Target, a NifB/NifX family molybdenum-iron cluster-binding protein from Desulfovibrionaceae: MADPLLVAVPSNAPGGLDAVPSAHFGHCDAYTVARVSDGKILDVTVEPNQGHEHGGCVVPVRALADMGVKALIAGGMGMNPLNAMHQMGLSVYYAAGFASVRDTLQAFIDGKLPEFGTNDLCRGGCGHHG

Starting antibody Fv: VH: EVQLVESGGGLVQPGGSLRLSCAASGFPIEEFSIHWVRQAPGKGLEWLGEIFSFAGNTDYADSVKGRFTISADTSKNTAYLQMNSLRAEDTAVYYCARDLDIDSDYGLGYWGQGTLVTVSS VL: DIQMTQSPSSLSASVGDRVTITCRASQDINSLLAWYQQKPGKAPKLLIYSADSLESGVPSRFSGSGSGTDFTLTISSLQPEDFATYYCQQGHSTPWTFGQGTKVEIK

Here is the predicted structure of the unmutated complex.
């Protein structure tokens, strides 16, 4: 029996399993944090993104790490956010094109998502900006 | 307001050393990349390297790797460029610059005024 | 290393002209391209990031377009204060290379 794993998915409002995953790690509306064990989603919390007026994306990385999140699933991320997550002990997985957070998490559970590698990164630019 | 101020430029002999400072205000430097860019007289812009202090990452252009070292003192909110084994071709205005946003697209949104380094006998 | 090639190296234009500057990357850089303006004796100023996003405070006569390998900066109606050198820079992979620059001169 594996210990439960906390996994975060940047999400559009209102967050949760039926929300659309956000294309942006740091400028998303919320983080959907799921507890995953034995191939199942046990429970889910939604953490509002407080913004990062003073700390850029390091603020949300530290907040997720303090909650005990060990994995994050994103469709785009620059090198600095990725390095910040690795500094805090988080693993980062790539997913794009899923209709819902639930589908994204199921793909992660099924072992179908690749971990981010150096050659897979776009420096700050895999998603769109306003 | 975000500001960057370079200092420490001047005249130095070939083979000499010089340390440039980049004093930042309006943001904590440890949470953004600080870049160094130089421009030789009458020439274009050349990226030299960067530091992301939160994660301890540095990166350098091949032209300066091994001779230049980028560091930061987050308690002073200041980044540094240590230049060793200087050559005449290192004569340039040296700028420090900050990324636009750590999460967002690449773009050097904030620049200092530059400091001149002249390497000459 | 990704090579960035700007065209033209220089141009002369009159106030009110439409000016187009191109930048070509040696490999696909998605939309990770920035444009800068630099006037003599001054630091570069960011105009465009992400190929087509206008930086705050930059006049709307400036626009950017392109993706992949071919990018364009357009000044829709050249003004006297637009006399400057323009640089593109890729943000796809280190080293973050600049183009060689395009000098825009007023006739």
């Amino acid at each position: 029996m594996a210990d439960p794993l906390l996994v975060a998915v940047p999400s559009n409002a209102p967050g949760g399993l039926d929300a659309v995953p956000s294309a942006h790690f740091g400028h998303c509306d919320a983080y959907t944090v799921a507890r995953v064990s034995d191939g199942k989603i046990l429970d889910v919390t939604v953490e509002p993104n407080q913004g990062h007026e003073h700390g850029g994306c390091v603020v949300p990385v530290r907040a997720l790490a303090d909650m005990g999140v060990k994995a994050l699933i994103a469709g785009g991320m620059g090198m600095n956010p990725l390095n910040a997550m690795h500094q805090m002990g988080l693993s980062v997985y790539y997913a794009a094109g899923f209709a819902s957070v639930r589908d994204t998490l199921q793909a992660f559970i099924d072992g179908k998502l690749p971990e981010f590698g150096t050659n897979d990164l776009c420096r700050g630019g895999c998603g769109h900006h306003g | 307001e975000v500001q960057l101020v370079e200092s420490g430029g001047g005249l130095v002999q070939p083979g000499g050393s010089l340390r440039l400072s980049c004093a930042a205000s309006g943001f904590p430097i440890e949470e953004f990349s600080i870049h160094w860019v130089r421009q030789a007289p009458g020439k274009g812009l050349e990226w030299l390297g960067e530091i992301f202090s939160f994660a301890g990452n540095t990166d350098y252009a091949d032209s300066v790797k091994g001779r230049f070292t980028i560091s930061a003192d987050t308690s002073k909110n200041t980044a540094y460029l240590q230049m060793n084994s200087l050559r005449a071709e290192d004569t340039a205005v040296y700028y420090c610059a900050r990324d636009l946003d750590i999460d967002s697209d690449y773009g050097l949104g904030y620049w200092g005024q530059g400091t001149l380094v002249t390497v000459s006998s | 290393d990704i090579q960035m090639t700007q065209s033209p190296s220089s141009l002369s234009a009159s106030v009110g002209d439409r000016v187009t500057i191109t930048c070509r990357a040696s490999q696909d850089i998605n939309s990770l391209l920035a444009w800068y303006q630099q006037k003599p004796g001054k630091a570069p100023k960011l105009l465009i990031y992400s190929a087509d996003s206008l930086e705050s405070g930059v006049p709307s006569r400036f626009s950017g377009s392109g993706s992949g390998t071919d990018f364009t900066l357009t000044i829709s109606s050249l003004q006297p204060e637009d006399f400057a050198t323009y640089y593109c820079q890729q943000g796809h992979s280190t080293p973050w290379t600049f183009g060689q620059g395009t000098k825009v001169e007023i006739k």

The site on the target spans a loop at F25 to H27, a glycine-rich stretch leading into C57 and V58, a helix carrying N80 to M88, and R123. Binder residues are marked VH or VL, unmarked residues are the target's, and each chain is numbered sequentially. All structures and binding outcomes here come from computation, not measurement.

The first step is VH I102P/S104R, and its predicted effect on binding is neutral. In CDR-H3, proline keeps the isoleucine's contact with G56 but not C57, while arginine grazes G78 and C122 instead of G124. Hydrogen bonds from VH D99 to N80 and VH D103 to H27 disappear without evident cost. The starting design remains the incumbent, the best so far.

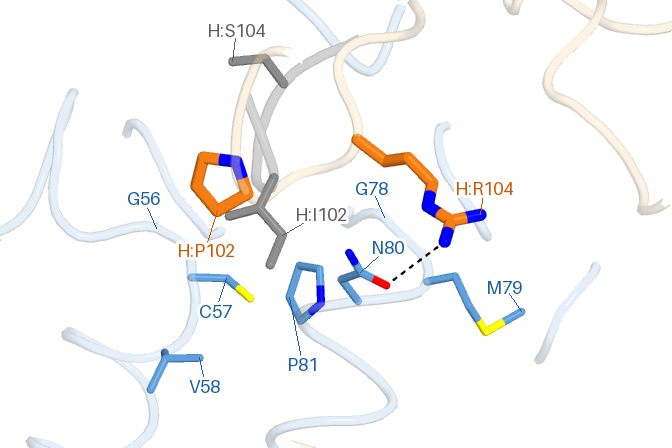
VH I102P/S104R near G56, C57 and G78, with old side chains gray, new ones orange and target residues blue. Here and below, any dashes link polar atoms that lie close in one sampled model; the text follows the consensus of the predictions, so the two can differ.

The VH F52V/D105V variant looks like a far worse binder than the incumbent in the prediction. VH F52 in CDR-H2 lies against V58, N80, N83 and A84, whereas VH D105 has no steady partner yet. The variant cannot be placed reliably, so loss of the ring's broad packing is only a likely cause.

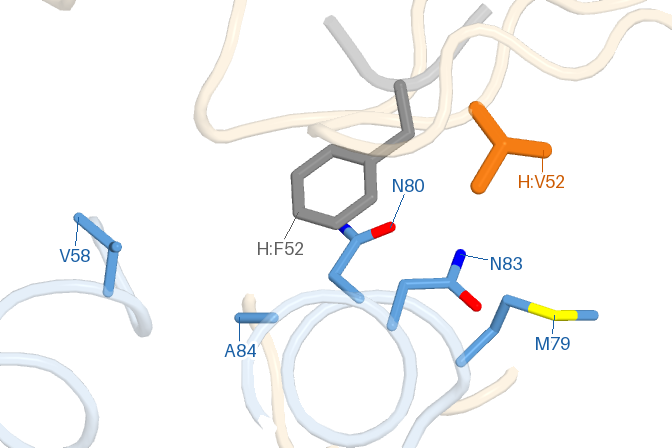
VH F52V beside V58, N80, N83 and A84.

Under VH F54L/VL S50L, predicted binding is far worse. VH F54 covers a largely nonpolar patch of V58, A84, Q87 and M88, while VL S50 has no stable contact. No dependable pose emerges. Leucine may fit the patch poorly, though the two mutations cannot be separated.

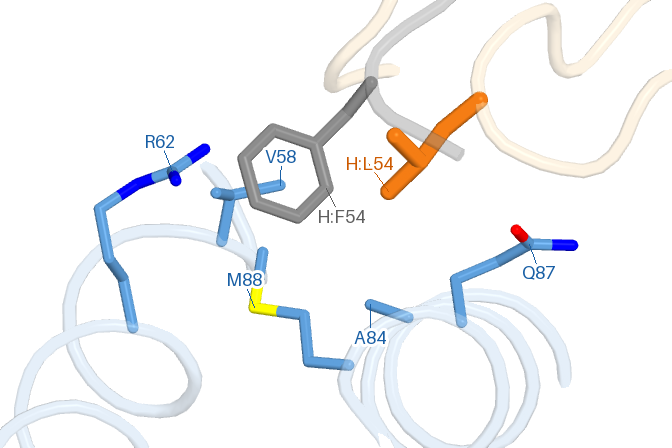
VH F54L beside V58, A84, Q87 and M88.

With VH D103L/VL L32F, the binder is expected to bind less readily. The aspartate hydrogen-bonds to the backbone of G26 and H27; leucine rests against F25, G26 and P60 but cannot make those bonds, a plausible cost. The VL mutation removes light contact with C122 and R123, and in the shifted pose VH E50 replaces VH D99 as a partner of N80.

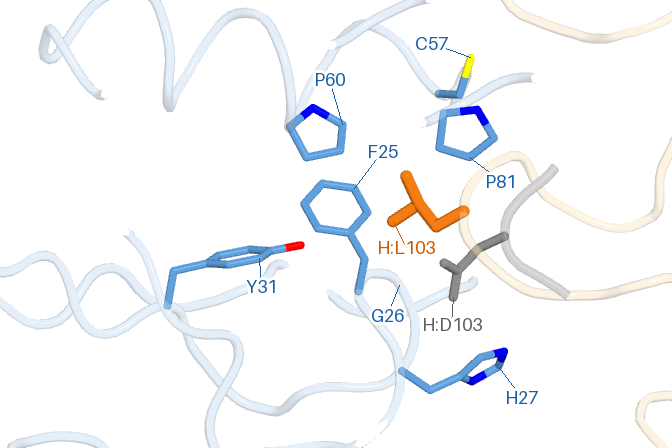
VH D103L beside F25, G26, H27 and P60.

Next comes VH D105Q/VL Y49S, with a neutral computed effect. Glutamine skims G78 and C126 where aspartate has no steady contact, and the VL framework tyrosine's faint touch on H129 goes. The binder shifts and sheds some contacts elsewhere, but neither replaced side chain seems to contribute much at this stage.

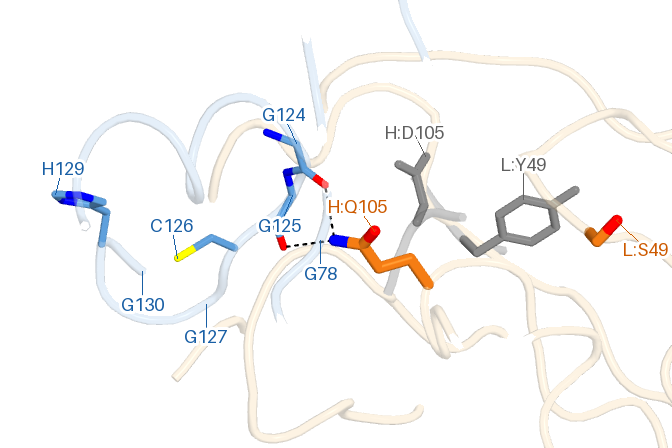
VH D105Q/VL Y49S near G78, C126 and H129.

The VH T58I/G107A variant is modelled as a better binder and becomes the incumbent. Neither position holds the target before or after. The pose moves, however, bringing VH I102 against F25 and P81 while VH F52 leaves V58. The benefit is presumably indirect: alanine may restrain CDR-H3, or isoleucine may alter the packing of CDR-H2.

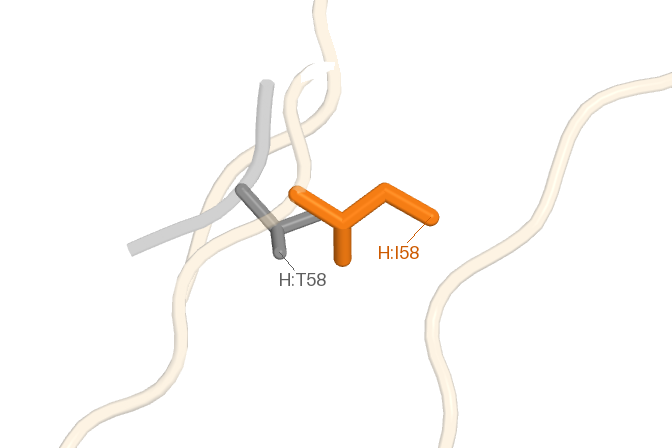
VH T58I, with no target residue close enough to draw.

Under VH S33D/I102K, computed binding is far worse. VH S33 hydrogen-bonds to N80, and VH I102 now nestles among F25, G26, G56, C57 and P81, with a backbone bond to G55. The variant has no trustworthy pose. Both mutations put charge into close contacts, where shedding water is probably costly.

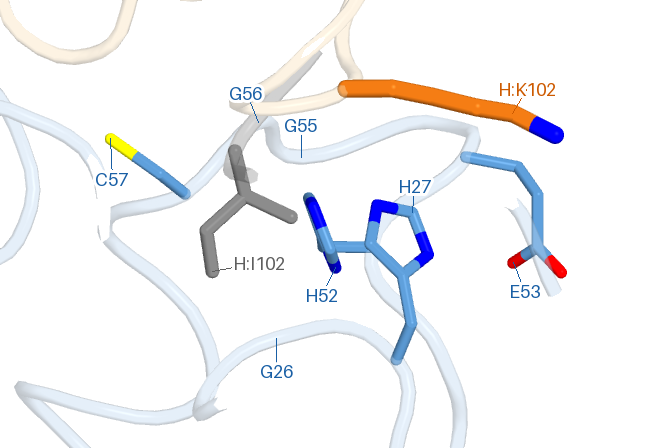
VH I102K near G26, H27, G55, G56 and C57.

Carrying VH L100T/VL S53T, the binder is predicted to bind more readily, and both mutations join the incumbent. The leucine's packing against H54 and the serine's packing and hydrogen bond with G127 vanish, and neither threonine makes a steady contact. Instead the pose shifts and CDR-H1 gathers around H54, through the VH G26 backbone and the side chains of VH P28 and VH F32. Removing leucine may make room for this arrangement, though neither mutation is tested alone.

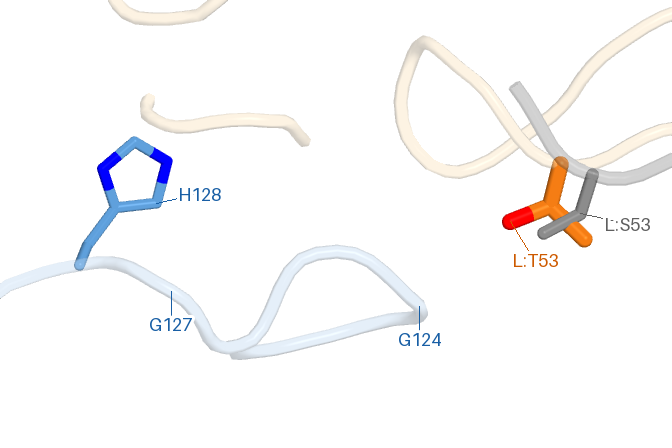
VL S53T near G124, G127 and H128.

For VH F32Q/VL L32D, the predicted effect is strongly unfavorable. The phenylalanine lies across H54, G55 and G56, but glutamine only brushes the glycines. The leucine packs against L121 and R123, but aspartate hardly reaches R123 despite their opposite charges. VH G26 and VH P28 also release H54. Both spots appear to prefer nonpolar surface.

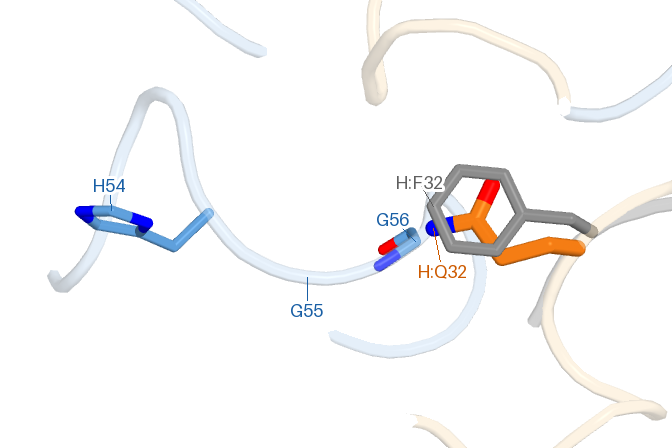
VH F32Q beside H54, G55 and G56.

The VH D103Q/Y106E variant looks far worse than the incumbent in modelled binding. Glutamine loses the aspartate's backbone bonds to G26 and H27 and merely grazes G26. Glutamate forms no salt bridge to replace the tyrosine's packing against R123, and CDR-H1 loses H54 contacts as the pose moves. A short carboxylate seems to suit the G26 loop better than a longer amide.

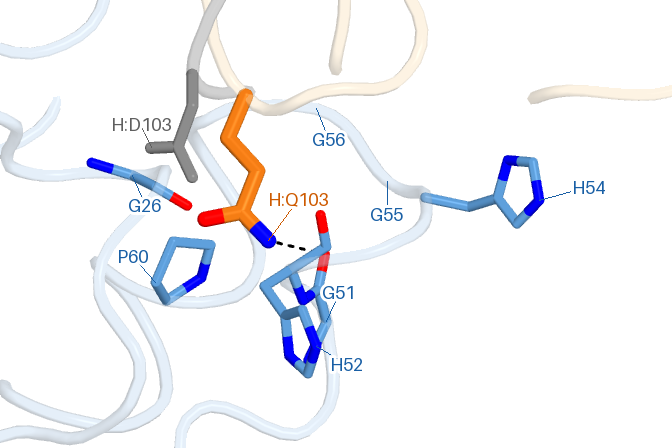
VH D103Q near G26, H52 and H54, with the old binder laid onto the new pose.

Under VH D103S/D105L, expected binding is far worse. In this incumbent VH D105 sits against G78 and N80, hydrogen-bonding to N80 and to the backbone of M79 and N80. Leucine offers only packing against P81. Serine bonds to H27 but gives up the backbone bonds of VH D103, and the shifted pose loses H54 contacts. Two polar anchors going together probably explains the drop.

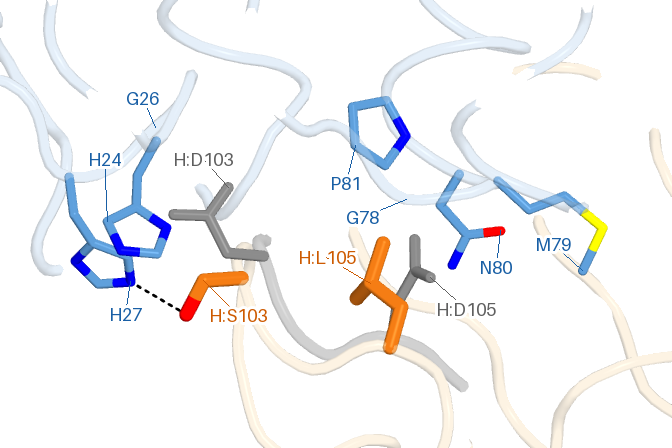
VH D103S/D105L beside G26, H27, M79, N80 and P81.

Given VH I102F/VL S50H, the binder is computed to bind far less readily. Phenylalanine keeps G26, H27 and C57, loses F25 and adds H52, G56 and P81. Histidine drops the serine's slight contact with R123 and G124, and VH Y106 comes off R123. The contacts do not clearly explain so large a loss, but touching more of the target evidently guarantees nothing.

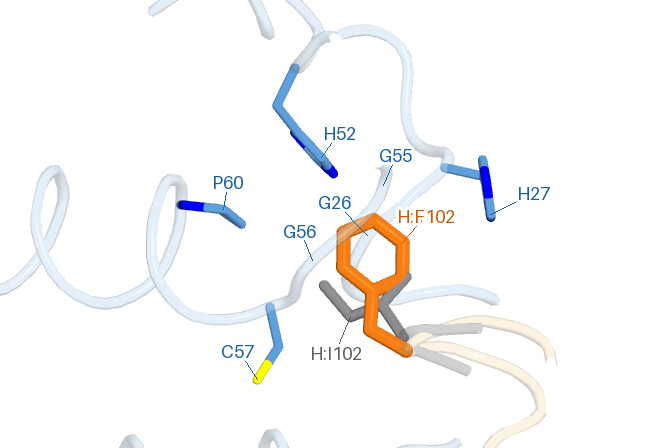
VH I102F among G26, H27, H52, G56 and C57.

The step VH F27L/D105N has a strongly unfavorable predicted effect. Asparagine still meets G78 and bonds to N80, but loses the bonds to the M79 and N80 backbone. These residues begin a helix, where exposed NH groups generally favor a negative charge. Leucine also keeps little of the phenylalanine's contact with H54, and its CDR-H1 neighbors let go too. Either loss could matter, and a new salt bridge from VH E30 to R62 does not compensate.

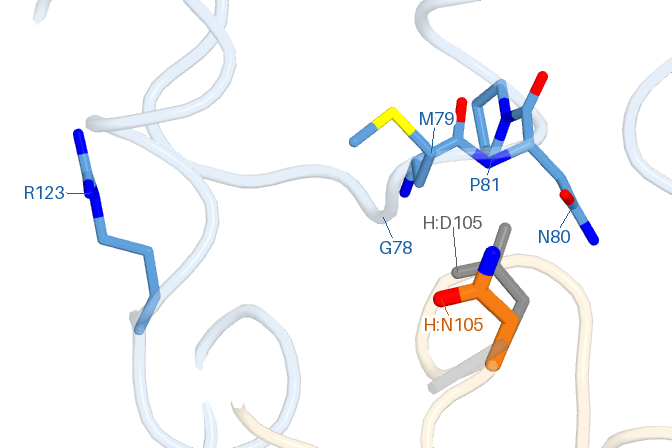
VH D105N beside G78, M79 and N80.

The VH E31V/VL S50R variant is predicted to be a worse binder than the incumbent. Valine retains the glutamate's contact with V58 and adds G55, but neighboring VH F32 loses H54 and G55. Arginine finds no steady partner where serine lightly meets R123 and G124. Disturbed CDR-H1 packing or a positive charge near R123 could be responsible.

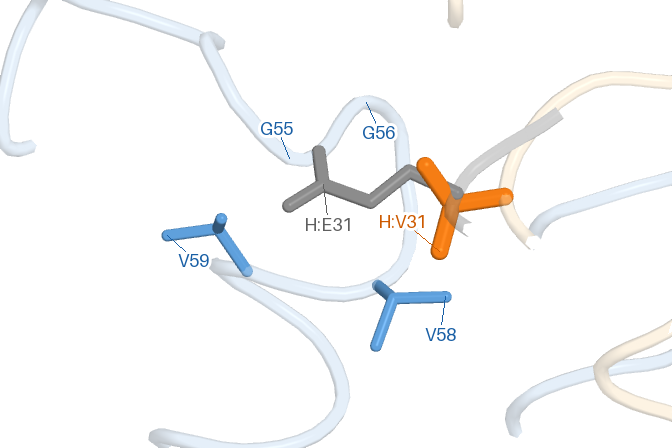
VH E31V beside G55, G56 and V58.

Under VH F54M/Y106R, modelled binding is essentially unaffected, and the incumbent stays. Methionine keeps A84 and M88 but not V58 or Q87, while arginine lies against M79 instead of R123. The shifted pose loses H54 contacts and gains a backbone bond between VH I102 and G78, so gains and losses may cancel.

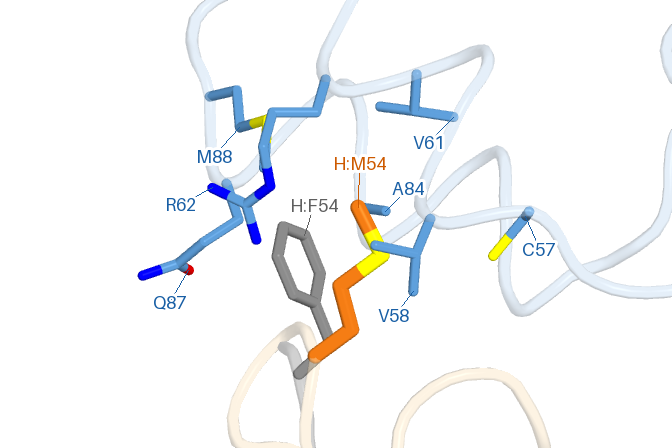
VH F54M beside V58, A84, Q87 and M88.

With VH F54I/VL L32D, the binder is expected to bind far less readily. Isoleucine holds only V58, abandoning A84, Q87 and M88. Aspartate trades the leucine's packing against L121 and R123 for glancing contact with G124 and H128. Branched side chains may reach the helix less well than phenylalanine or methionine, although VL L32D, present in an earlier large loss, could also be the cause.

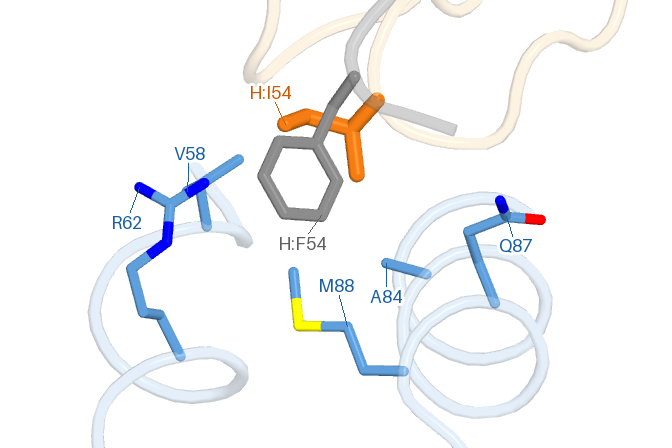
VH F54I beside V58, A84, Q87 and M88.

The best design overall carries VH T58I/L100T/G107A and VL S53T, and is predicted to bind far better than the start, with a confidently modelled interface: VH: EVQLVESGGGLVQPGGSLRLSCAASGFPIEEFSIHWVRQAPGKGLEWLGEIFSFAGNIDYADSVKGRFTISADTSKNTAYLQMNSLRAEDTAVYYCARDTDIDSDYALGYWGQGTLVTVSS VL: DIQMTQSPSSLSASVGDRVTITCRASQDINSLLAWYQQKPGKAPKLLIYSADTLESGVPSRFSGSGSGTDFTLTISSLQPEDFATYYCQQGHSTPWTFGQGTKVEIK

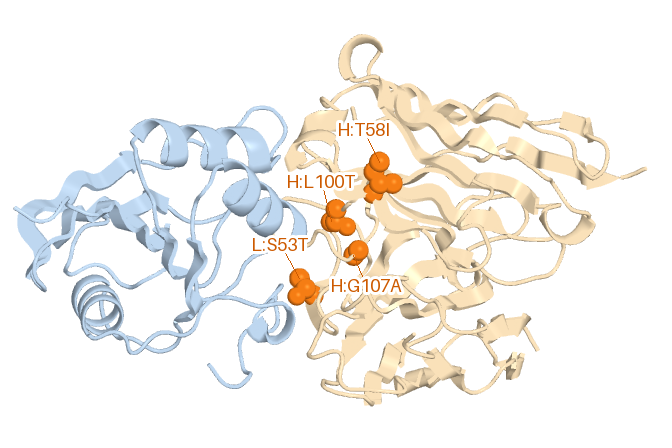
The final complex, with the target pale blue, the binder pale orange and side chains that differ from the start as orange spheres.

The predictions favor a binder that meets this target's exposed backbone with short acidic side chains: VH D103 at G26 and H27 and, in the final pose, VH D105 at M79 and N80. Between them they favor a compact nonpolar residue like VH I102. Aromatics supply much of the packing, with VH F27 and VH F32 at H54, VH F52 along N80 to A84, and VH F54 at A84 and M88, where methionine is tolerated in one pairing. VH S33, VH D99 and VH N57 add hydrogen bonds to N80 or N83, while VL L32 and VH Y106 flank R123.

Because mutations come in pairs, these preferences are inferences. The predictions argue against replacing the anchoring aspartates, putting charge or a large ring at VH I102, swapping interface phenylalanines for branched or polar residues, enlarging VL S50, and trading packing around R123 for acids. They favor keeping the contact residues and making modest changes nearby, at positions that need not touch the target but may change how the loops settle onto it.